# Fitting a nanobody to the strands and loops of a DUF1934 protein

This site on a DUF1934 domain-containing protein mixes acidic and polar side chains with tyrosines, leucines and isoleucines. A binder has to cover the oily groups without leaving the charged ones stripped of water and unpaired. All structures and outcomes here are computed, not measured.

Target sequence: MAERGIPVNIHIETRHWQDGERDDLTQDVTGHYVQMGDTLYLRYDEQLDNQPPAVVTMRIKADGTVRLSRNHEELQMKLFFAANQRVEATYRTPYGLIPIDTETTNLNVAVNRTPLMGTVAIDYRLYTDGQPLGKYQIRLHFNA

Starting nanobody: EVQLVESGGGLVQAGGSLRLSCVASGITLRNNLSAWYRQPPGNERDWVATIFGSYTQYADSVKGRFTVSRDNAKNTLYLQMNSLEPEDTATYYCWDETSRIWGQGTLVTVSS

This is the structural model for those sequences.
């Protein structure tokens, strides 16, 4: 808890496709970068109007796998990305777990320590209870 | 600029049916976790149903009688209420995870 890490600027674009429609969301936030062993953590607060912020943590392991958690009050979504794999994820609500899976179709991470900057690109499909929910892309850039 | 507007409430006899609507603007409901809540007169707000994608969950008191659905083209959340009982009398609110706002609610009164 006392380890805040290095402050970074984070630019995030997310895209979602369902039923021939596309929705885009762009955010610019400040957050923190922490290197712990072979795992990199990016953590930021997603600011929301008239609400407590959502806390987002992206964990990037040396093997290239990525975990994304988003905690907002009592809701917690944990997504797991591994190249060309479909893996179980979790969405915890006060009313129970919603069964979800992620199927990663593209996963690229590039991090430079000097100067500190990096990119994360994730293409995936989301499933809920075995049924397709849509296609998604995350494009994240950070720098100190 | 984000709004959730509930409609479709009214007075209905026990055993009857109503369909509530919640039209969203300023956000897209597709793929969001959305929910219906209700507040009986003089009581706390209670969870009724949740929808995320095609996955739905219901409170025990409404299972088999209520169905939540969403029409993504109309950006609208629905609650189909069948076999209504006087205990279902409440103001019904829709809610969306992204905005975390409440609508103004729509009153449902079920008479015996």

Each chain is numbered sequentially, without an antibody scheme. Residues are the binder's unless marked as the target's.

## The rim of the interface

Trial 1. R30 lies against target H16, Q18 and E21 and forms a salt bridge with target D23, while G53 grazes target T128 and L133. Is R30G+G53N affinity-enhancing, affinity-reducing or neutral?

Prediction: Affinity-reducing in the model. No reliable pose emerges, so the lost salt bridge and crowding at position 53 are only possible causes.

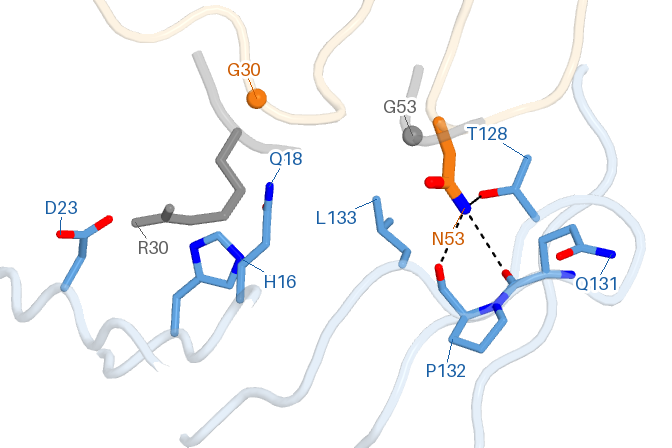
R30G+G53N near target D23, T128 and L133, with old side chains gray, new ones orange and target residues blue. Here and below, any dashes link polar atoms that lie close in one sampled model; a bond that most other predictions lack is treated as absent in the text.

Trial 2. S99 only brushes target Q51. What does S99N do to binding strength?

Prediction: Computed binding strength increases, and S99N is kept. N99 is just as peripheral, but L33 gains target T93 and Y95, and T50 gains target Y95. L33 leaves target L75, N31 leaves target L133, and E97 loses its hydrogen bond to target Y91. Any benefit seems indirect.

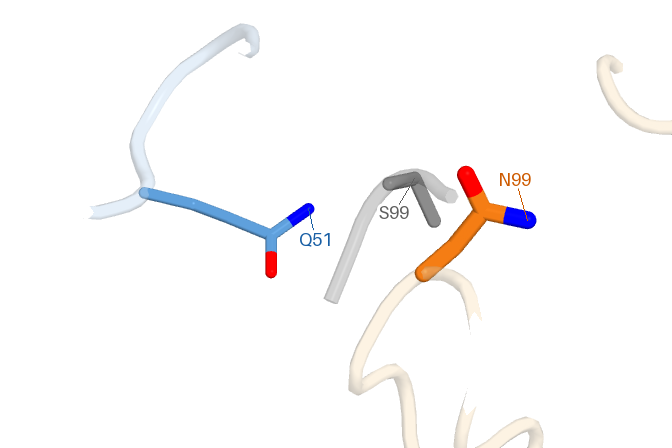
S99N beside target Q51.

Trial 3. R30 touches target Q18 and E21 and pairs with target D23, while T50 rests on target Y95. Would R30Y+T50W improve on the best design so far?

Prediction: No, a far worse binder is expected, with no dependable pose. Tyrosine cannot replace the charge, and tryptophan may be too large at position 50.

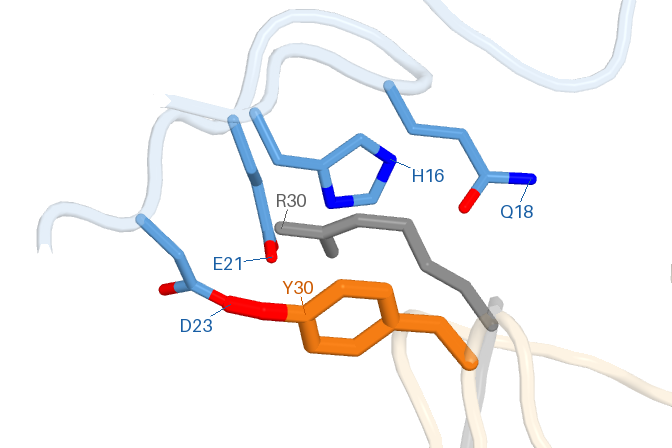
R30Y among target H16, Q18, E21 and D23.

## Around the target's Y95 loop

Trial 4. Y55 covers target I98, P99 and D129, and R100 lies along target Q51 and E73. Does Y55M+R100K enhance affinity, reduce it or leave it alone?

Prediction: Modelled affinity falls sharply. K100 forms a salt bridge with target E73, but M55 reaches only target I98, and F52 trades target T128 for target I100. Losing the broad ring may outweigh the new charge pair.

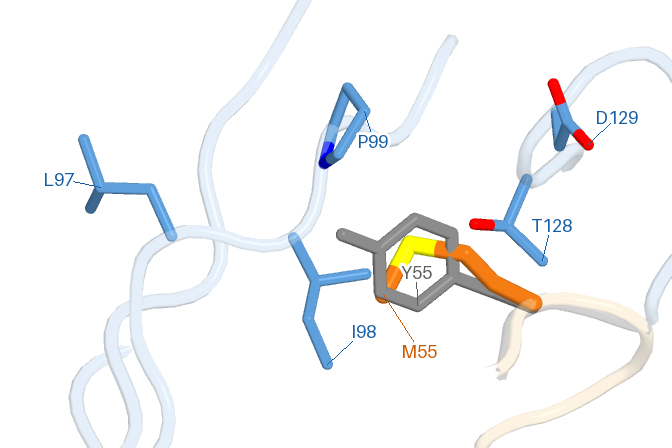
Y55M near target I98, P99 and D129.

Trial 5. R30 pairs with target D23, and Y55 spans target I98, P99 and D129. How does R30E+Y55N affect binding strength?

Prediction: Computed binding strength decreases greatly, and the pose is uncertain. Glutamate probably repels target E21 and D23, while asparagine offers little packing surface.

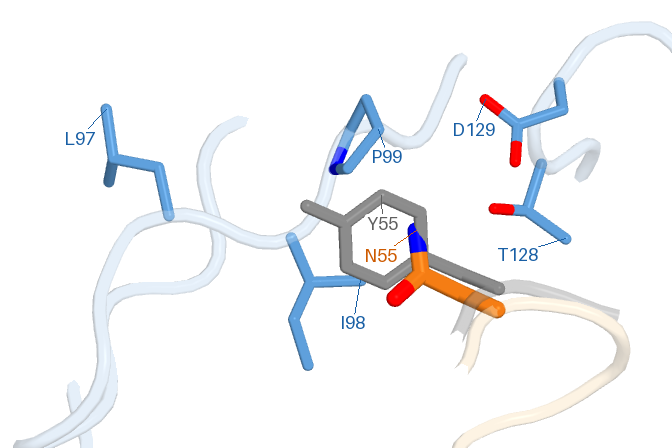
Y55N near target I98, P99 and D129.

Trial 6. L33 sits against target T93 and Y95, and T98 skims target Q51. Would ordering L33P+T98R give a better binder?

Prediction: No, a much worse one, which cannot be placed reliably. Proline may distort CDR1 as well as remove leucine's packing, though T98R could share the blame.

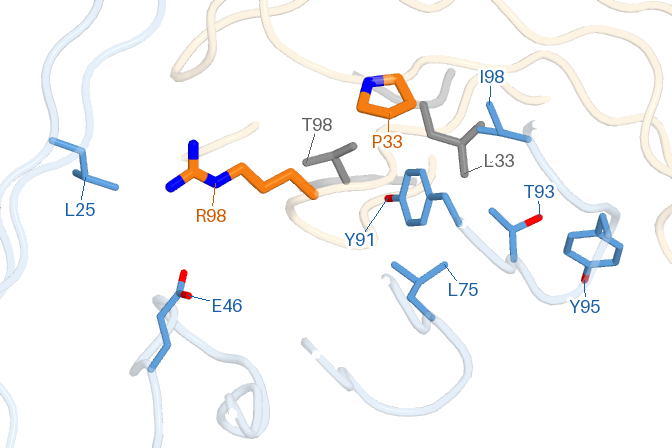
L33P+T98R with target L75, Y91, T93 and Y95.

Trial 7. Q57 hydrogen-bonds to the backbone of target Y95. Is Q57D affinity-enhancing, affinity-reducing or neutral?

Prediction: Affinity-reducing in the model. D57 holds no lasting contact, although S54 gains hydrogen bonds to target T128. Aspartate is shorter and has no side-chain donor, which likely explains the lost backbone bond.

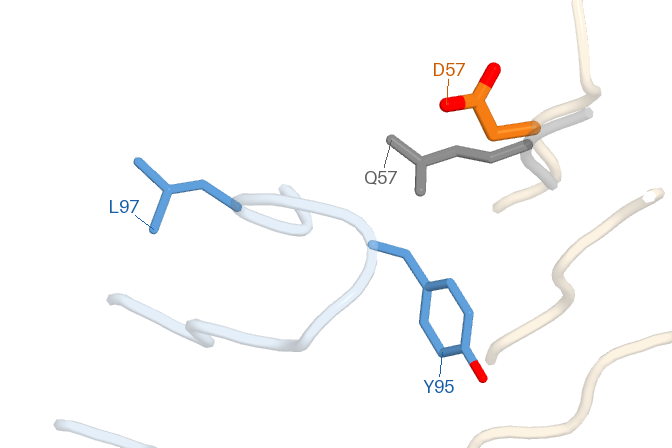
Q57D beside target Y95 and L97.

Trial 8. Y55 contacts target I98, P99 and D129, while N99 hardly reaches target Q51. What is the impact of Y55F+N99T on binding strength?

Prediction: Computed binding strength decreases. Both positions keep their contacts, but L33 shifts from target T93 and Y95 back to target L75 and Y91, and T50 leaves target Y95. This largely reverses the shift seen with S99N, so losing N99 may matter, as may losing the hydroxyl.

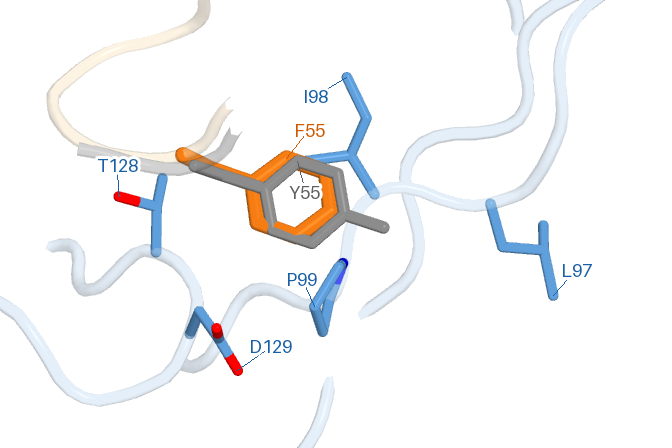
Y55F near target I98, P99 and D129.

## Near target T128 and Q51

Trial 9. S54 leans on target Q131. Would S54A beat the best design so far?

Prediction: No, an equivalent binder is expected, and S54 stays. A54 keeps that contact and its backbone hydrogen-bonds to target T128, while N31 bonds to target Y136. The serine hydroxyl appears dispensable.

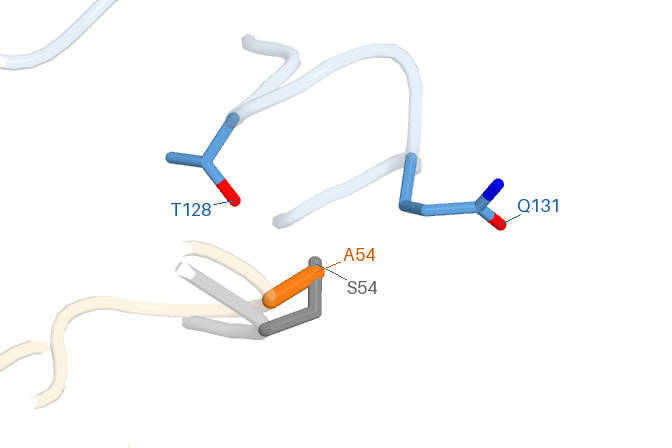
S54A beside target T128 and Q131.

Trial 10. L33 meets target T93 and Y95, and R100 meets target Q51 and E73. Does L33M+R100W raise affinity, lower it or neither?

Prediction: Modelled affinity drops steeply. W100 adds target P52 and H72, but M33 moves to target Y91, and T50 and Q57 both release target Y95. Extra bulk seemingly cannot repay a looser grip on that tyrosine and the lost charge near target E73.

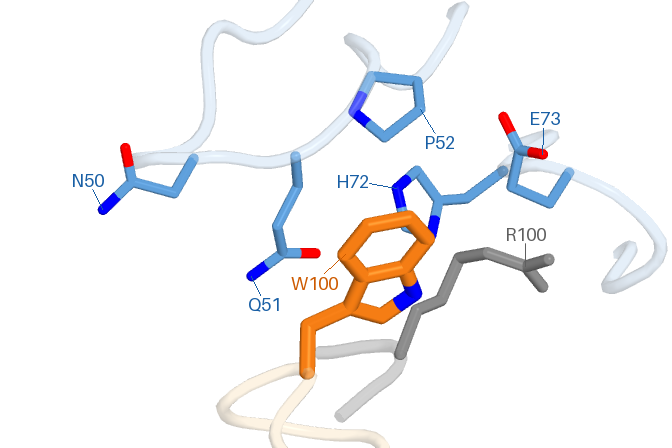
R100W among target Q51, P52, H72 and E73.

Trial 11. S54 touches target Q131, and T98 grazes target Q51. How does binding strength respond to S54A+T98N?

Prediction: Computed binding strength increases, and both mutations are kept. The A54 and N98 backbones hydrogen-bond to target T128 and Q51 respectively. N31 gains contacts with target H16 and Y136, and F52 with target I100. Since S54A alone is neutral, T98N probably supplies the gain, alone or in concert with it.

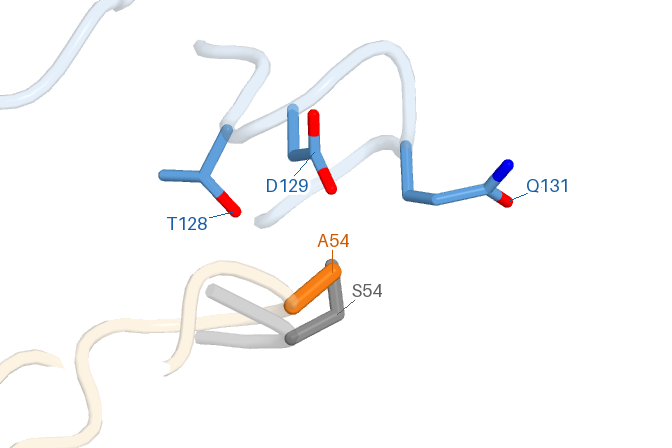
S54A near target T128, D129 and Q131.

## CDR2 and its flanking loops

Trial 12. Y55 lies over target I98, P99 and D129, and Q57 bonds to the backbone of target Y95. Would ordering Y55W+Q57K give a better binder?

Prediction: Yes, a better binder is expected, and both carry forward. W55 keeps those contacts and adds target Y95, and K57 preserves the backbone bond, though F52 leaves target I100. The wider ring plausibly helps, but neither mutation is tested alone.

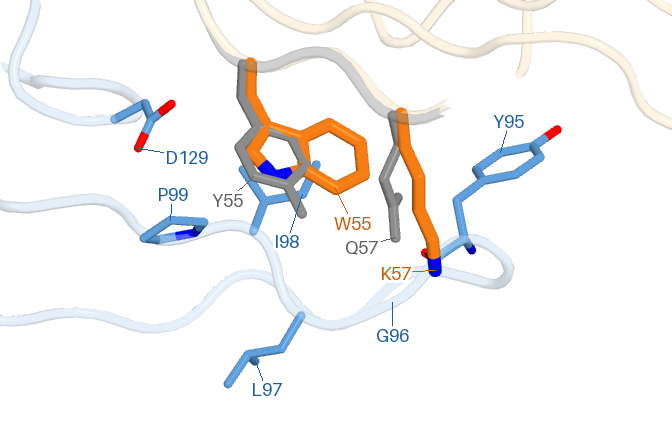
Y55W+Q57K along target Y95, I98, P99 and D129.

Trial 13. G53 lightly brushes target T128 and L133. Is G53L affinity-enhancing, affinity-reducing or neutral?

Prediction: Strongly affinity-reducing in the model. L53 presses on target L133, but N31 loses packing with target H16 and its bond to target Y136, and F52 loses target T128. The added side chain probably wedges its neighbours away, or the backbone needs glycine's flexibility.

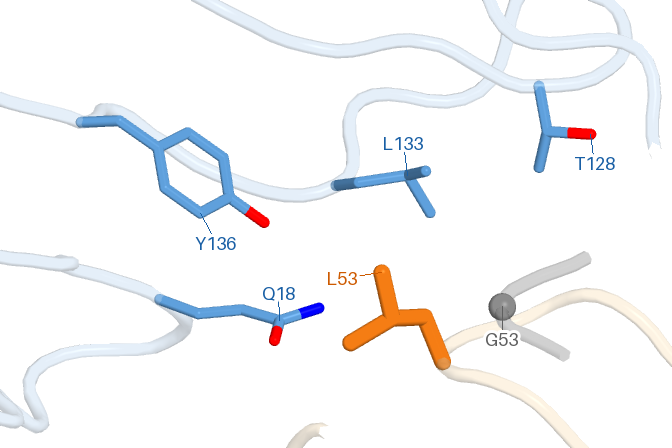
G53L among target Q18, T128, L133 and Y136.

Trial 14. K57 bonds to the backbone of target Y95, and R100 rests against target Q51 and E73. What does K57V+R100P do to binding strength?

Prediction: Computed binding strength decreases greatly. V57 scarcely reaches target Y95, and P100 retains only target Q51. E97 also loses target L75 and its bond to target Y95. Valine's side chain cannot donate a hydrogen bond, and proline may reshape CDR3.

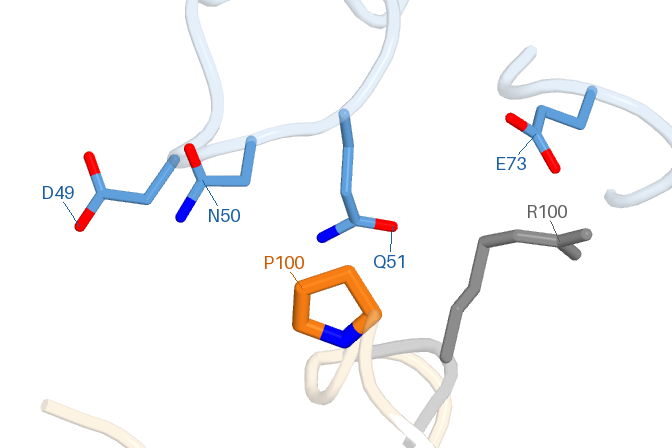
R100P near target Q51 and E73.

Trial 15. N31 touches target H16 and hydrogen-bonds to target Y136, while L33 contacts target T93 and Y95. Would N31Y+L33P improve on the best design so far?

Prediction: No, a far worse binder is expected, without a trustworthy pose. Tyrosine may overfill a small polar site, and proline may again disturb CDR1.

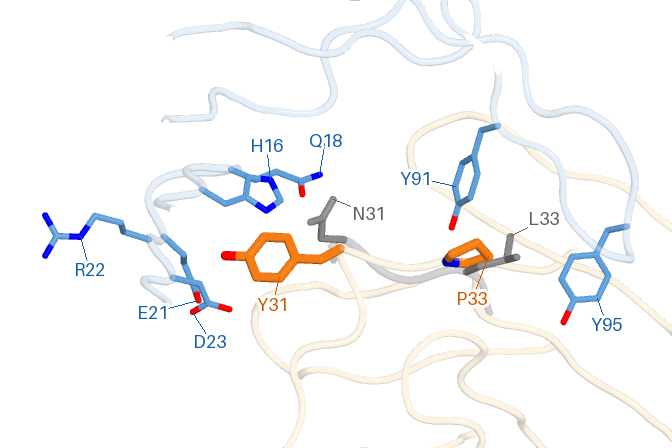
N31Y+L33P with target H16, Q18, Y91 and Y95.

## The whole interface

The best design carries S54A+Y55W+Q57K+T98N+S99N. It is predicted to bind far better than the starting nanobody, with a confidently modelled interface.

Final sequence: EVQLVESGGGLVQAGGSLRLSCVASGITLRNNLSAWYRQPPGNERDWVATIFGAWTKYADSVKGRFTVSRDNAKNTLYLQMNSLEPEDTATYYCWDENNRIWGQGTLVTVSS

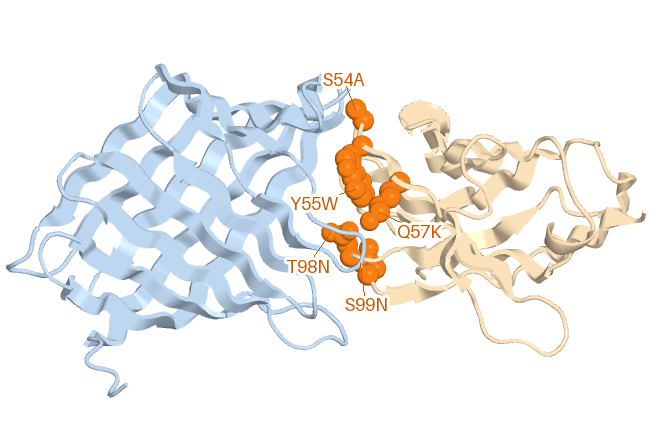
The final complex, with the target pale blue, the binder pale orange and side chains that differ from the start as orange spheres.

The predictions favor surrounding target Y95 with L33, A35, W47, T50 and W55, with hydrogen bonds to it from Y37 and E97. Position 57 appears to need a long donor, glutamine or lysine, to reach that tyrosine's backbone. A broad aromatic at 55 suits target I98 and P99, while F52, never varied, covers target Y91, I98, T128 and L133.

Around this core, the favored designs keep R30 beside target D23, R100 beside target E73, and a small polar N31 by target H16 and Y136. They have glycine at 53, a small residue at 54, and asparagines at 98 and 99.

The clearest predicted liabilities are leucine at 53 and aspartate at 57, each tested alone. Replacing either arginine, replacing L33 or removing the ring at 55 also looks best avoided, though that evidence comes only from paired mutations.